Side-chain replacements in a minibinder against a DUF3368 domain-containing protein

A phenylalanine, set among helical leucines and an isoleucine, is the most distinctive residue of this site on a DUF3368 domain-containing protein from Bacteroidota. Polar and charged side chains border this hydrophobic patch. The structures and binding effects described here are all predictions; none is a measurement.

The target, possibly one domain of the full protein, is: MLKIVISDTSTLILFQKIEQLDLLEKLYGKVITTPEIADEYGEKLPDWIGIESVSDKKYQEFIETQVDIGEASAIALAKEYKDVFEP

The starting 77-residue minibinder is: SSAEIERRFDRLSRRSSSRLRRLLREIRERGIISPEFVFRESERAIRIALELGSPRARESAVEIVRLLADAYLEQRQ

The predicted pose of the binder on its target:
């Protein structure tokens, strides 16, 4: 089973604009993101997109020295999974 | 079916603008081999349609996105 961590709100916005967010569920099975990305998105996400918090906050804080908080949270969350596709 | 997928590619290519038709040709040459390719090419189609800014281009992008998903899932079986 594929797992996908959404790391970019612009991707979500593109699929939402043409009303094809459901495609992500069809293709990937498990779709998750972080509270930080969900906040950036600014609208209600479909119920099938899971929102999961990063456990290793120190690692996230390290990544935040290099990228914004949304992307850092997604990278940190993806590291906590073994089989994940991060677009 | 595989034949149905090919008919959808043909129909969509005839209806699409030159930029989207070129994208479809590139996809067919490479084949649909991974969910990463489907995701990436879907994003490209959406971006092109939004740049073109017409209802027809948007309809073409929706059809491309759905066709890629169906073709990948068909290929897996």
């Amino acid at each position: 089973m594929l797992k996908i961590v959404i790391s970019d709100t612009s991707t979500l916005i593109l699929f939402q604009k043409i009303e094809q967010l459901d495609l992500l569920e069809k293709l990937y099975g498990k779709v998750i993101t972080t509270p930080e990305i969900a906040d950036e998105y600014g609208e209600k996400l479909p119920d099938w997109i899971g929102i999961e918090s990063v456990s290793d906050k120190k690692y996230q804080e390290f990544i935040e020295t290099q990228v914004d908080i949304g992307e850092a949270s997604a990278i940190a969350l993806a590291k906590e999974y073994k089989d994940v596709f991060e677009p | 079916s595989s034949a149905e997928i090919e008919r959808r590619f043909d129909r969509l290519s005839r209806r699409s603008s030159s930029r989207l038709r070129r994208l479809l040709r590139e996809i067919r040459e490479r084949g649909i081999i991974s969910p990463e390719f489907v995701f990436r090419e879907s994003e490209r189609a959406i971006r092109i349609a939004l740049e073109l800014g017409s209802p027809r281009a948007r309809e073409s992008a929706v059809e491309i996105v759905r066709l890629l998903a169906d073709a990948y899932l068909e290929q897996r079986q």

The binder meets the target through its third and fourth helices. Every replacement is in the binder, and each mutant is made from and compared with the template, the best design up to that point.

(1) In E36D+F39M+L50K, Glu36 originally touches the target's Phe85, Leu50 grazes its Leu14 and Lys17, and Phe39 lies among its Thr11, Phe15, Leu24, Tyr28, Phe85 and Pro87. Checked in silico, this looks like a severe downgrade. No reliable pose emerges. Exchanging a well-surrounded ring for flexible methionine may be costly, but the three effects cannot be separated.

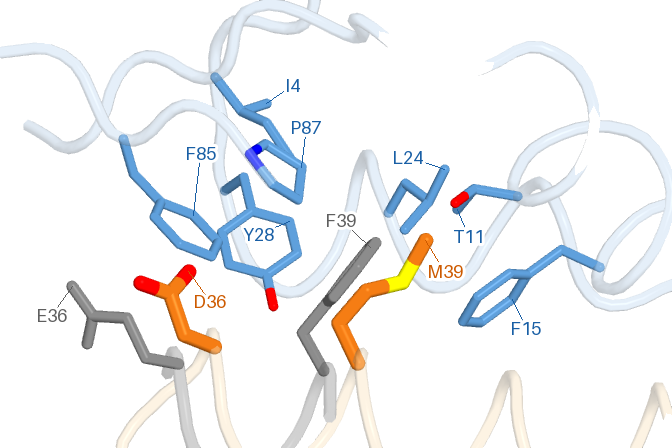
F39M and E36D, overlaid on the template's pose near the target's Phe15, Tyr28 and Phe85, with old side chains gray, new ones orange and target residues blue. These views use one predicted model apiece and draw its polar contacts as dashes; the description keeps to bonds found in a majority of the models.

(2) S2E+F39L+E43K alters Ser2, which has no lasting target contact, Phe39 again, and Glu43, which hydrogen-bonds to the target's Thr11 and touches its Leu14. Owing to these replacements, the complex is predicted to strengthen, and the mutant becomes the template. Lys43 keeps those partners and adds a salt bridge to the target's Asp8 and a hydrogen bond to its Ser10. Leu39 retains the target's Phe15, Tyr28, Phe85 and Pro87, while Glu2 stays uninvolved. Placing a positive charge in place of a negative one near Asp8 is the likeliest benefit, though it is not tested alone.

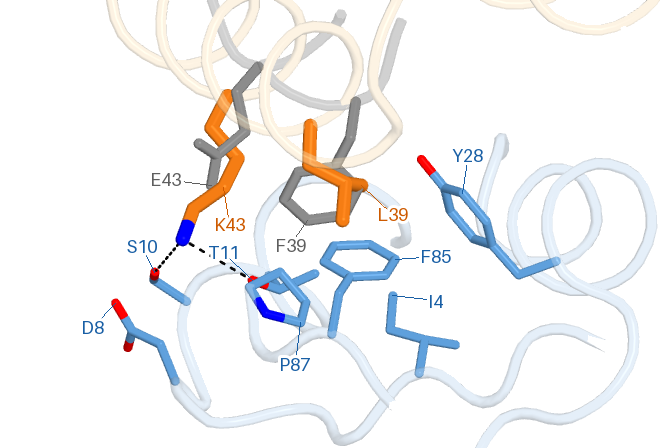
F39L and E43K with the target's Asp8, Ser10, Thr11, Tyr28 and Phe85.

(3) S42A+K43S+I46V shrinks Lys43 along with Ser42, which touches the target's Phe15, and Ile46, which covers its Leu14, Phe15 and Ile18. In the model, this mutant looks like a far worse binder than the template. It cannot be placed with confidence. Shorter side chains would plausibly weaken the polar links and the hydrophobic packing together.

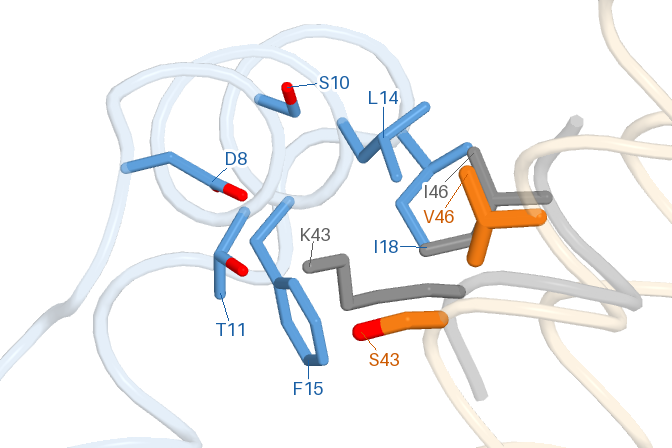
K43S and I46V with the target's Asp8, Leu14, Phe15 and Ile18.

(4) P35N+S42A+K43S repeats two of those replacements and changes Pro35, which touches the target's Leu2, Tyr28 and Phe85 and makes a backbone hydrogen bond to Tyr28. The predicted consequence is that binding worsens greatly. Ala42 still meets Phe15, but Asn35 loses Leu2 and the backbone bond, and Ser43 only brushes the target. Serine is uncharged and probably too short to take over the lysine's links.

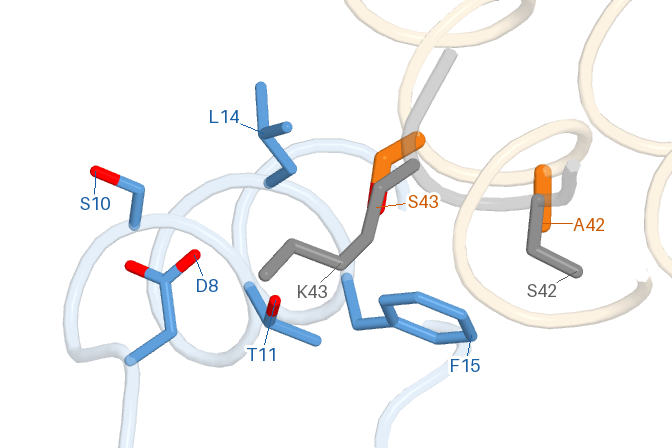
K43S and S42A with the target's Asp8, Ser10, Thr11 and Phe15.

(5) P35F+R47S+L50Y replaces Pro35, Arg47, which rests on the target's Leu14, and Leu50, which rests on its Lys17. The combination is expected to weaken binding sharply. Tyr50 keeps Lys17, but Ser47 hardly reaches Leu14. Phe35 meets the target's Ile4 and Tyr28 without the backbone bond, and binder residues 35, 36 and 39 all lose the target's Phe85. The larger ring may displace this end of the helix.

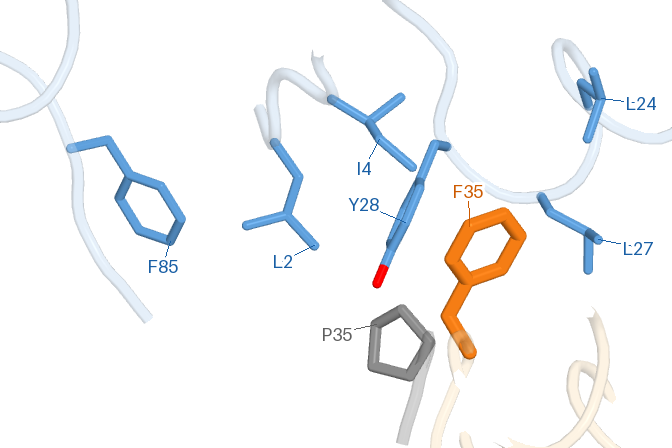
P35F with the target's Leu2, Ile4, Tyr28 and Phe85.

(6) L50I+V62P+A69N changes Leu50, beside the target's Lys17, Val62, against its Ile18 and Gln20, and Ala69, against its Leu23 and Leu27. Computation suggests a major downgrade, with no dependable pose. Proline could disrupt the fourth helix, and asparagine would put a polar amide between two leucines; either might suffice.

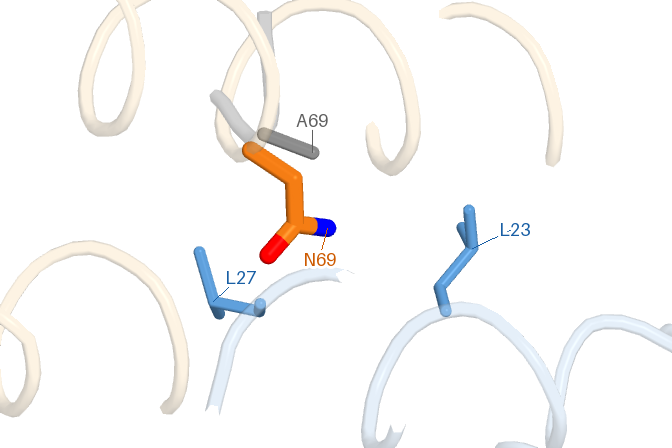
A69N with the target's Leu23 and Leu27.

(7) V38A+K43E+R47E trims Val38, which grazes the target's Leu27 and Tyr28, and reverses the charges of Lys43, the partner of its Asp8, and Arg47, above its Leu14. With these replacements, the modelled complex weakens greatly. Its arrangement is uncertain, but the salt bridge is no longer possible, and the two glutamates may repel Asp8 and each other.

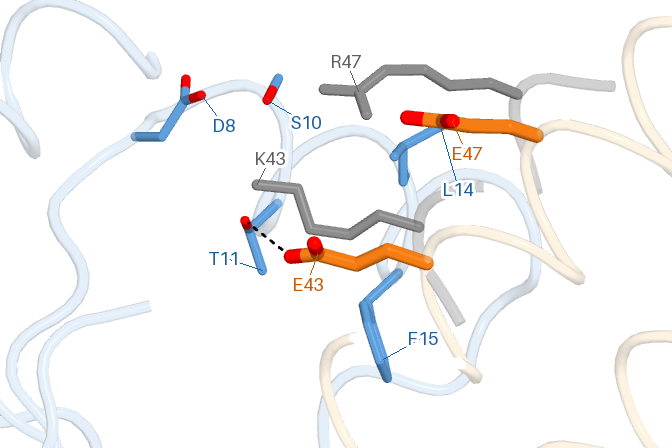
K43E and R47E with the target's Asp8, Ser10, Thr11 and Leu14.

(8) K43Q+R66F+Y72F alters Lys43 together with Arg66, hydrogen-bonded to the target's Gln20, and Tyr72, which lies on its Leu27. This mutant is predicted to be a much poorer binder than the template. Gln43 keeps the target's Thr11 and Leu14 but loses Asp8 and Ser10. Phe66 touches the target's Gln20 and Leu23 without a hydrogen bond, and Phe72 spreads over its Leu2, Leu27 and Tyr28. The extra nonpolar contact apparently cannot repay the lost polar links.

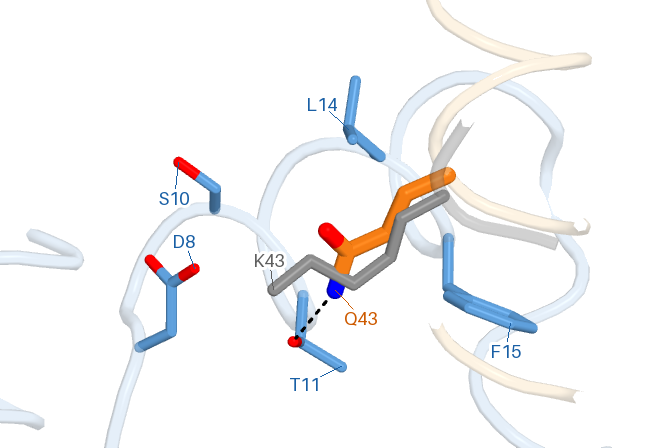
K43Q with the target's Asp8, Ser10, Thr11 and Leu14.

(9) P35F+L39V+V65M changes Pro35 and Leu39, which share the target's Tyr28 and Phe85, and Val65, in light contact with its Phe15, Ile18 and Leu23. Here computed binding deteriorates severely. No trustworthy pose is available to explain it, although this is the second unfavorable mutant carrying Phe35, and valine suits a helix less well than leucine does.

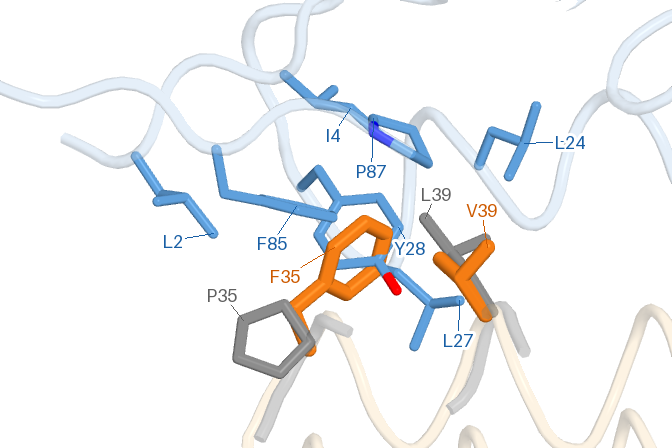
P35F and L39V, overlaid on the template's pose near the target's Tyr28, Phe85 and Pro87.

(10) L23F+V62A+A69V replaces the binder's own Leu23, which lies in the second helix without steady target contact, Val62, on the target's Ile18 and Gln20, and Ala69, on the target's Leu23 and Leu27. These changes are expected to improve binding, and all three enter the template. Phe23 stays out of the interface, Ala62 keeps only Gln20, and Val69 keeps Leu27. Binder Val65 now settles against the target's Phe15 and Leu23, although Pro35 loses Leu2 and its backbone bond, and Leu39 loses Phe15. Redistributing bulk along the fourth helix may seat it better.

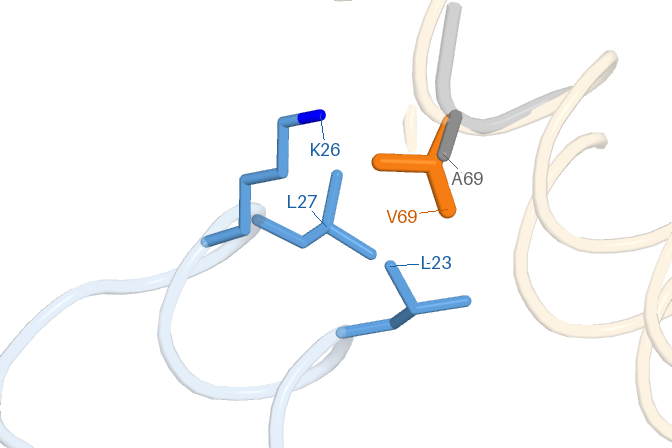
A69V with the target's Leu23, Lys26 and Leu27.

(11) S60R+I64S changes two fourth-helix residues, neither in steady contact with the target. Evaluated in silico, the pair looks like an upgrade and is carried into the template. The new side chains also stay clear of the target. Elsewhere, binder Val69 takes over the target's Leu23 from Val65, and Arg76 gains a hydrogen bond to the backbone of the target's Leu27, while Lys43 keeps its bond to Thr11 but packs less closely there. Any benefit is presumably indirect, and the contacts do not establish its cause.

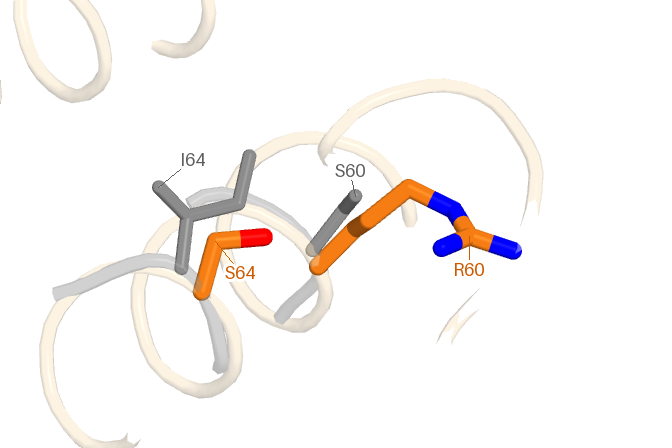
S60R and I64S, with no target residue near enough to be drawn.

(12) I46G+R47F+R66K replaces Ile46, over the target's Leu14, Phe15 and Ile18, Arg47, on its Leu14, and Arg66, which bonds to its Gln20 and touches its Leu23. As a result, the complex is predicted to weaken greatly. All three new residues make only glancing contact, and Lys43 loses the target's Ser10. Glycine probably leaves a gap over the hydrophobic patch and loosens the helix.

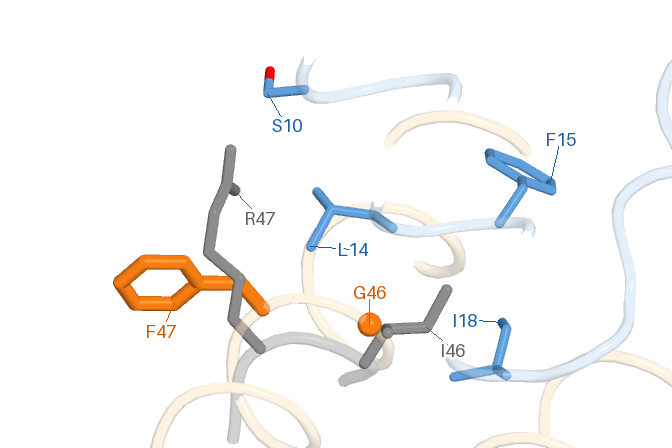
I46G and R47F with the target's Leu14, Phe15 and Ile18.

(13) R47N+V69F changes Arg47, on the target's Leu14, and Val69, between its Leu23 and Leu27. The modelled mutant looks like a far weaker binder than the template. Asn47 keeps Leu14, and Phe69 adds the target's Phe15 to the valine's partners. However, binder Val38 leaves Leu27, and Asp70 loses its salt bridge to the target's Lys26. The ring may be too large for a space that accepts alanine or valine, though Asn47 may share the responsibility.

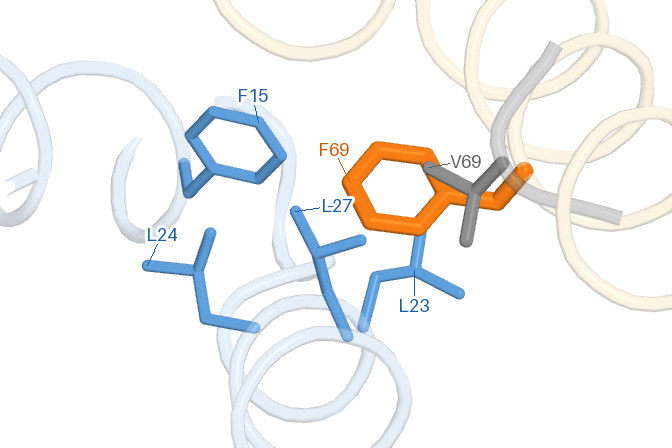
V69F with the target's Phe15, Leu23 and Leu27.

(14) P35M+L73D replaces Pro35, which by now only skims the target's Phe85, and Leu73, which lies against its Lys26. In this case predicted binding worsens. Met35 engages the target's Tyr28 and Phe85, but binder Glu36 loses Phe85. Asp73 touches Lys26 without forming a salt bridge, so it may give up leucine's nonpolar surface for little return.

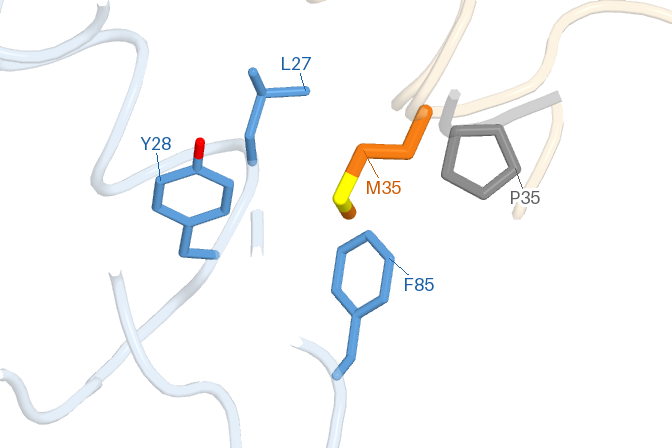
P35M with the target's Leu27, Tyr28 and Phe85.

(15) E36D+L39Q alters Glu36, on the target's Phe85, and Leu39, on its Pro87. The pair is expected to weaken binding. Gln39 still touches Pro87, whereas Asp36 has no lasting contact. Aspartate seems too short to reach Phe85, and glutamine may be too polar for these surroundings.

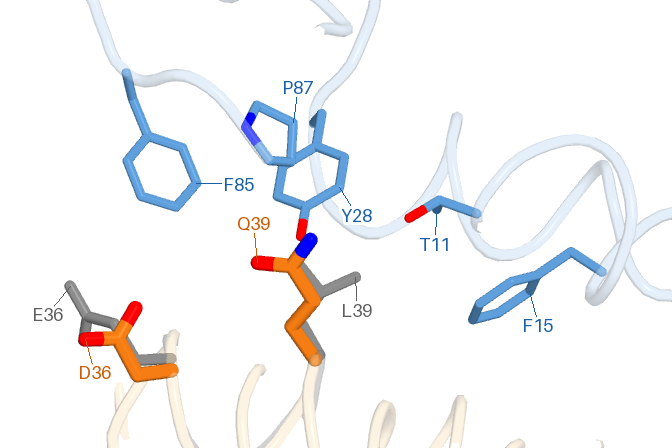
L39Q and E36D with the target's Tyr28, Phe85 and Pro87.

(16) K43S+S54D+Y72I changes Lys43, linked to the target's Asp8, Ser10 and Thr11, Ser54, a loop residue without steady contact, and Tyr72, on the target's Leu27. By computation, this is a steep downgrade. Ile72 keeps Leu27, though binder Val69 loses it, and Asp54 remains uninvolved. Ser43 forms none of the lysine's polar links, which is again the most plausible cause.

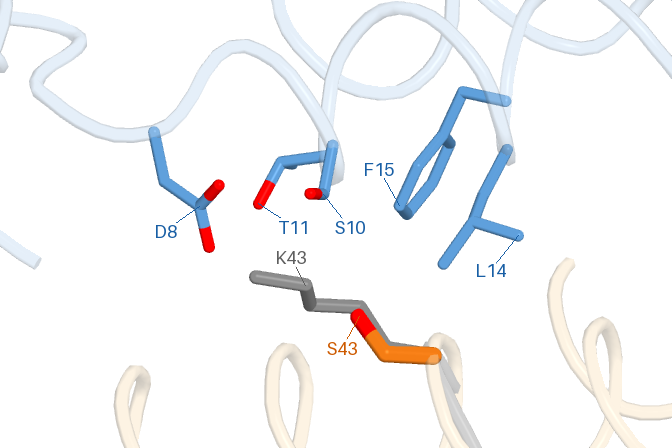
K43S with the target's Asp8, Ser10, Thr11 and Leu14.

(17) E36P+R47Q replaces Glu36, against the target's Phe85, and Arg47, against its Leu14. Owing to this pair, the complex is expected to weaken substantially. Gln47 preserves its contact, but Pro36 makes none, and binder Val65 and Val69 lose the target's Phe15 and Leu27, respectively. A second proline beside Pro35 may distort the helix, or the arginine may matter more than its packing suggests.

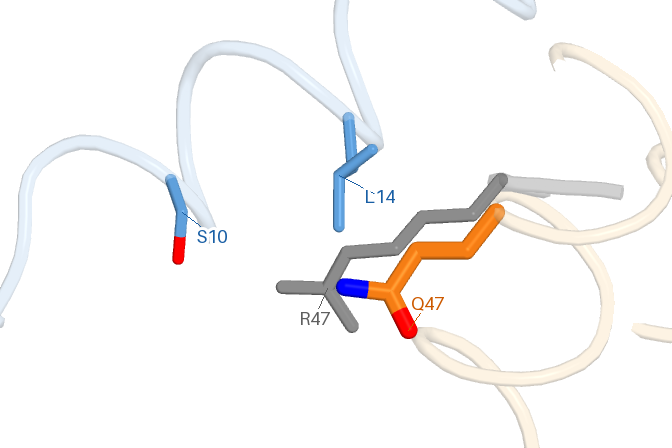
R47Q with the target's Ser10 and Leu14.

(18) L39A+R66K+R76H changes Leu39, on the target's Pro87, Arg66, bonded to its Gln20, and Arg76, bonded to the backbone of its Leu27. This mutant is predicted to bind far less well than the template. Ala39 merely grazes the target's Tyr28, Lys66 touches the target's Leu23 without bonding to Gln20, and His76 has no steady contact. Lys43 also loses the target's Ser10. Reduced reach at all three replaced positions is a reasonable explanation.

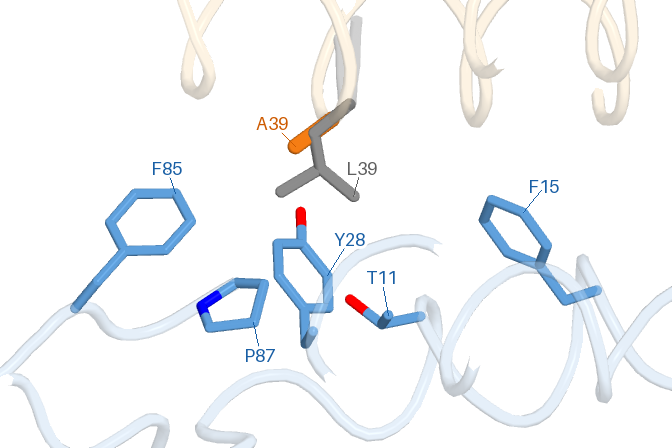
L39A with the target's Tyr28, Phe85 and Pro87.

The best design overall is mutant 11, which carries S2E+L23F+F39L+E43K+S60R+V62A+I64S+A69V. It is predicted to bind far better than the starting design, with a confidently modelled interface.

Its sequence is: SEAEIERRFDRLSRRSSSRLRRFLREIRERGIISPEFVLRESKRAIRIALELGSPRARERAAESVRLLVDAYLEQRQ

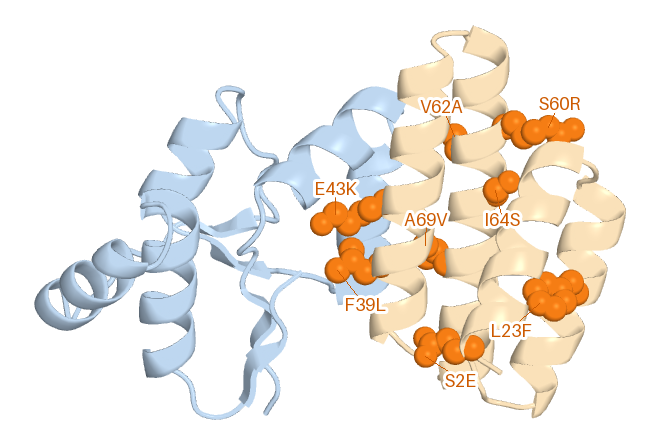
The whole final complex, with the target pale blue, the binder pale orange and the side chains that differ from the start as orange spheres.

Because every mutant combines replacements, the preferences at single positions remain inferences. On the third helix, the predictions favor a long, positive side chain at binder position 43, where lysine reaches the target's Asp8, Ser10 and Thr11; every mutant that removes this lysine fares far worse. They favor Ile46 over the target's Leu14, Phe15 and Ile18, with Arg47 alongside, and a sizeable hydrophobic residue such as leucine at 39. Pro35 and Glu36 appear best retained near the target's Phe85.

On the fourth helix, the predictions favor compact nonpolar residues, namely Ala62 by the target's Gln20, Val65 by its Phe15 and Val69 between its Leu23 and Leu27. Around these, Arg66 and Arg76 supply hydrogen bonds, Tyr72 covers the target's Leu27, and Asp70 and Leu73 engage its Lys26. The changes to avoid, on the same computed evidence, are short or acidic residues at 43, shrinkage at 46, small or polar residues at 39, aromatic rings at 35 or 69, and new prolines in either contacting helix.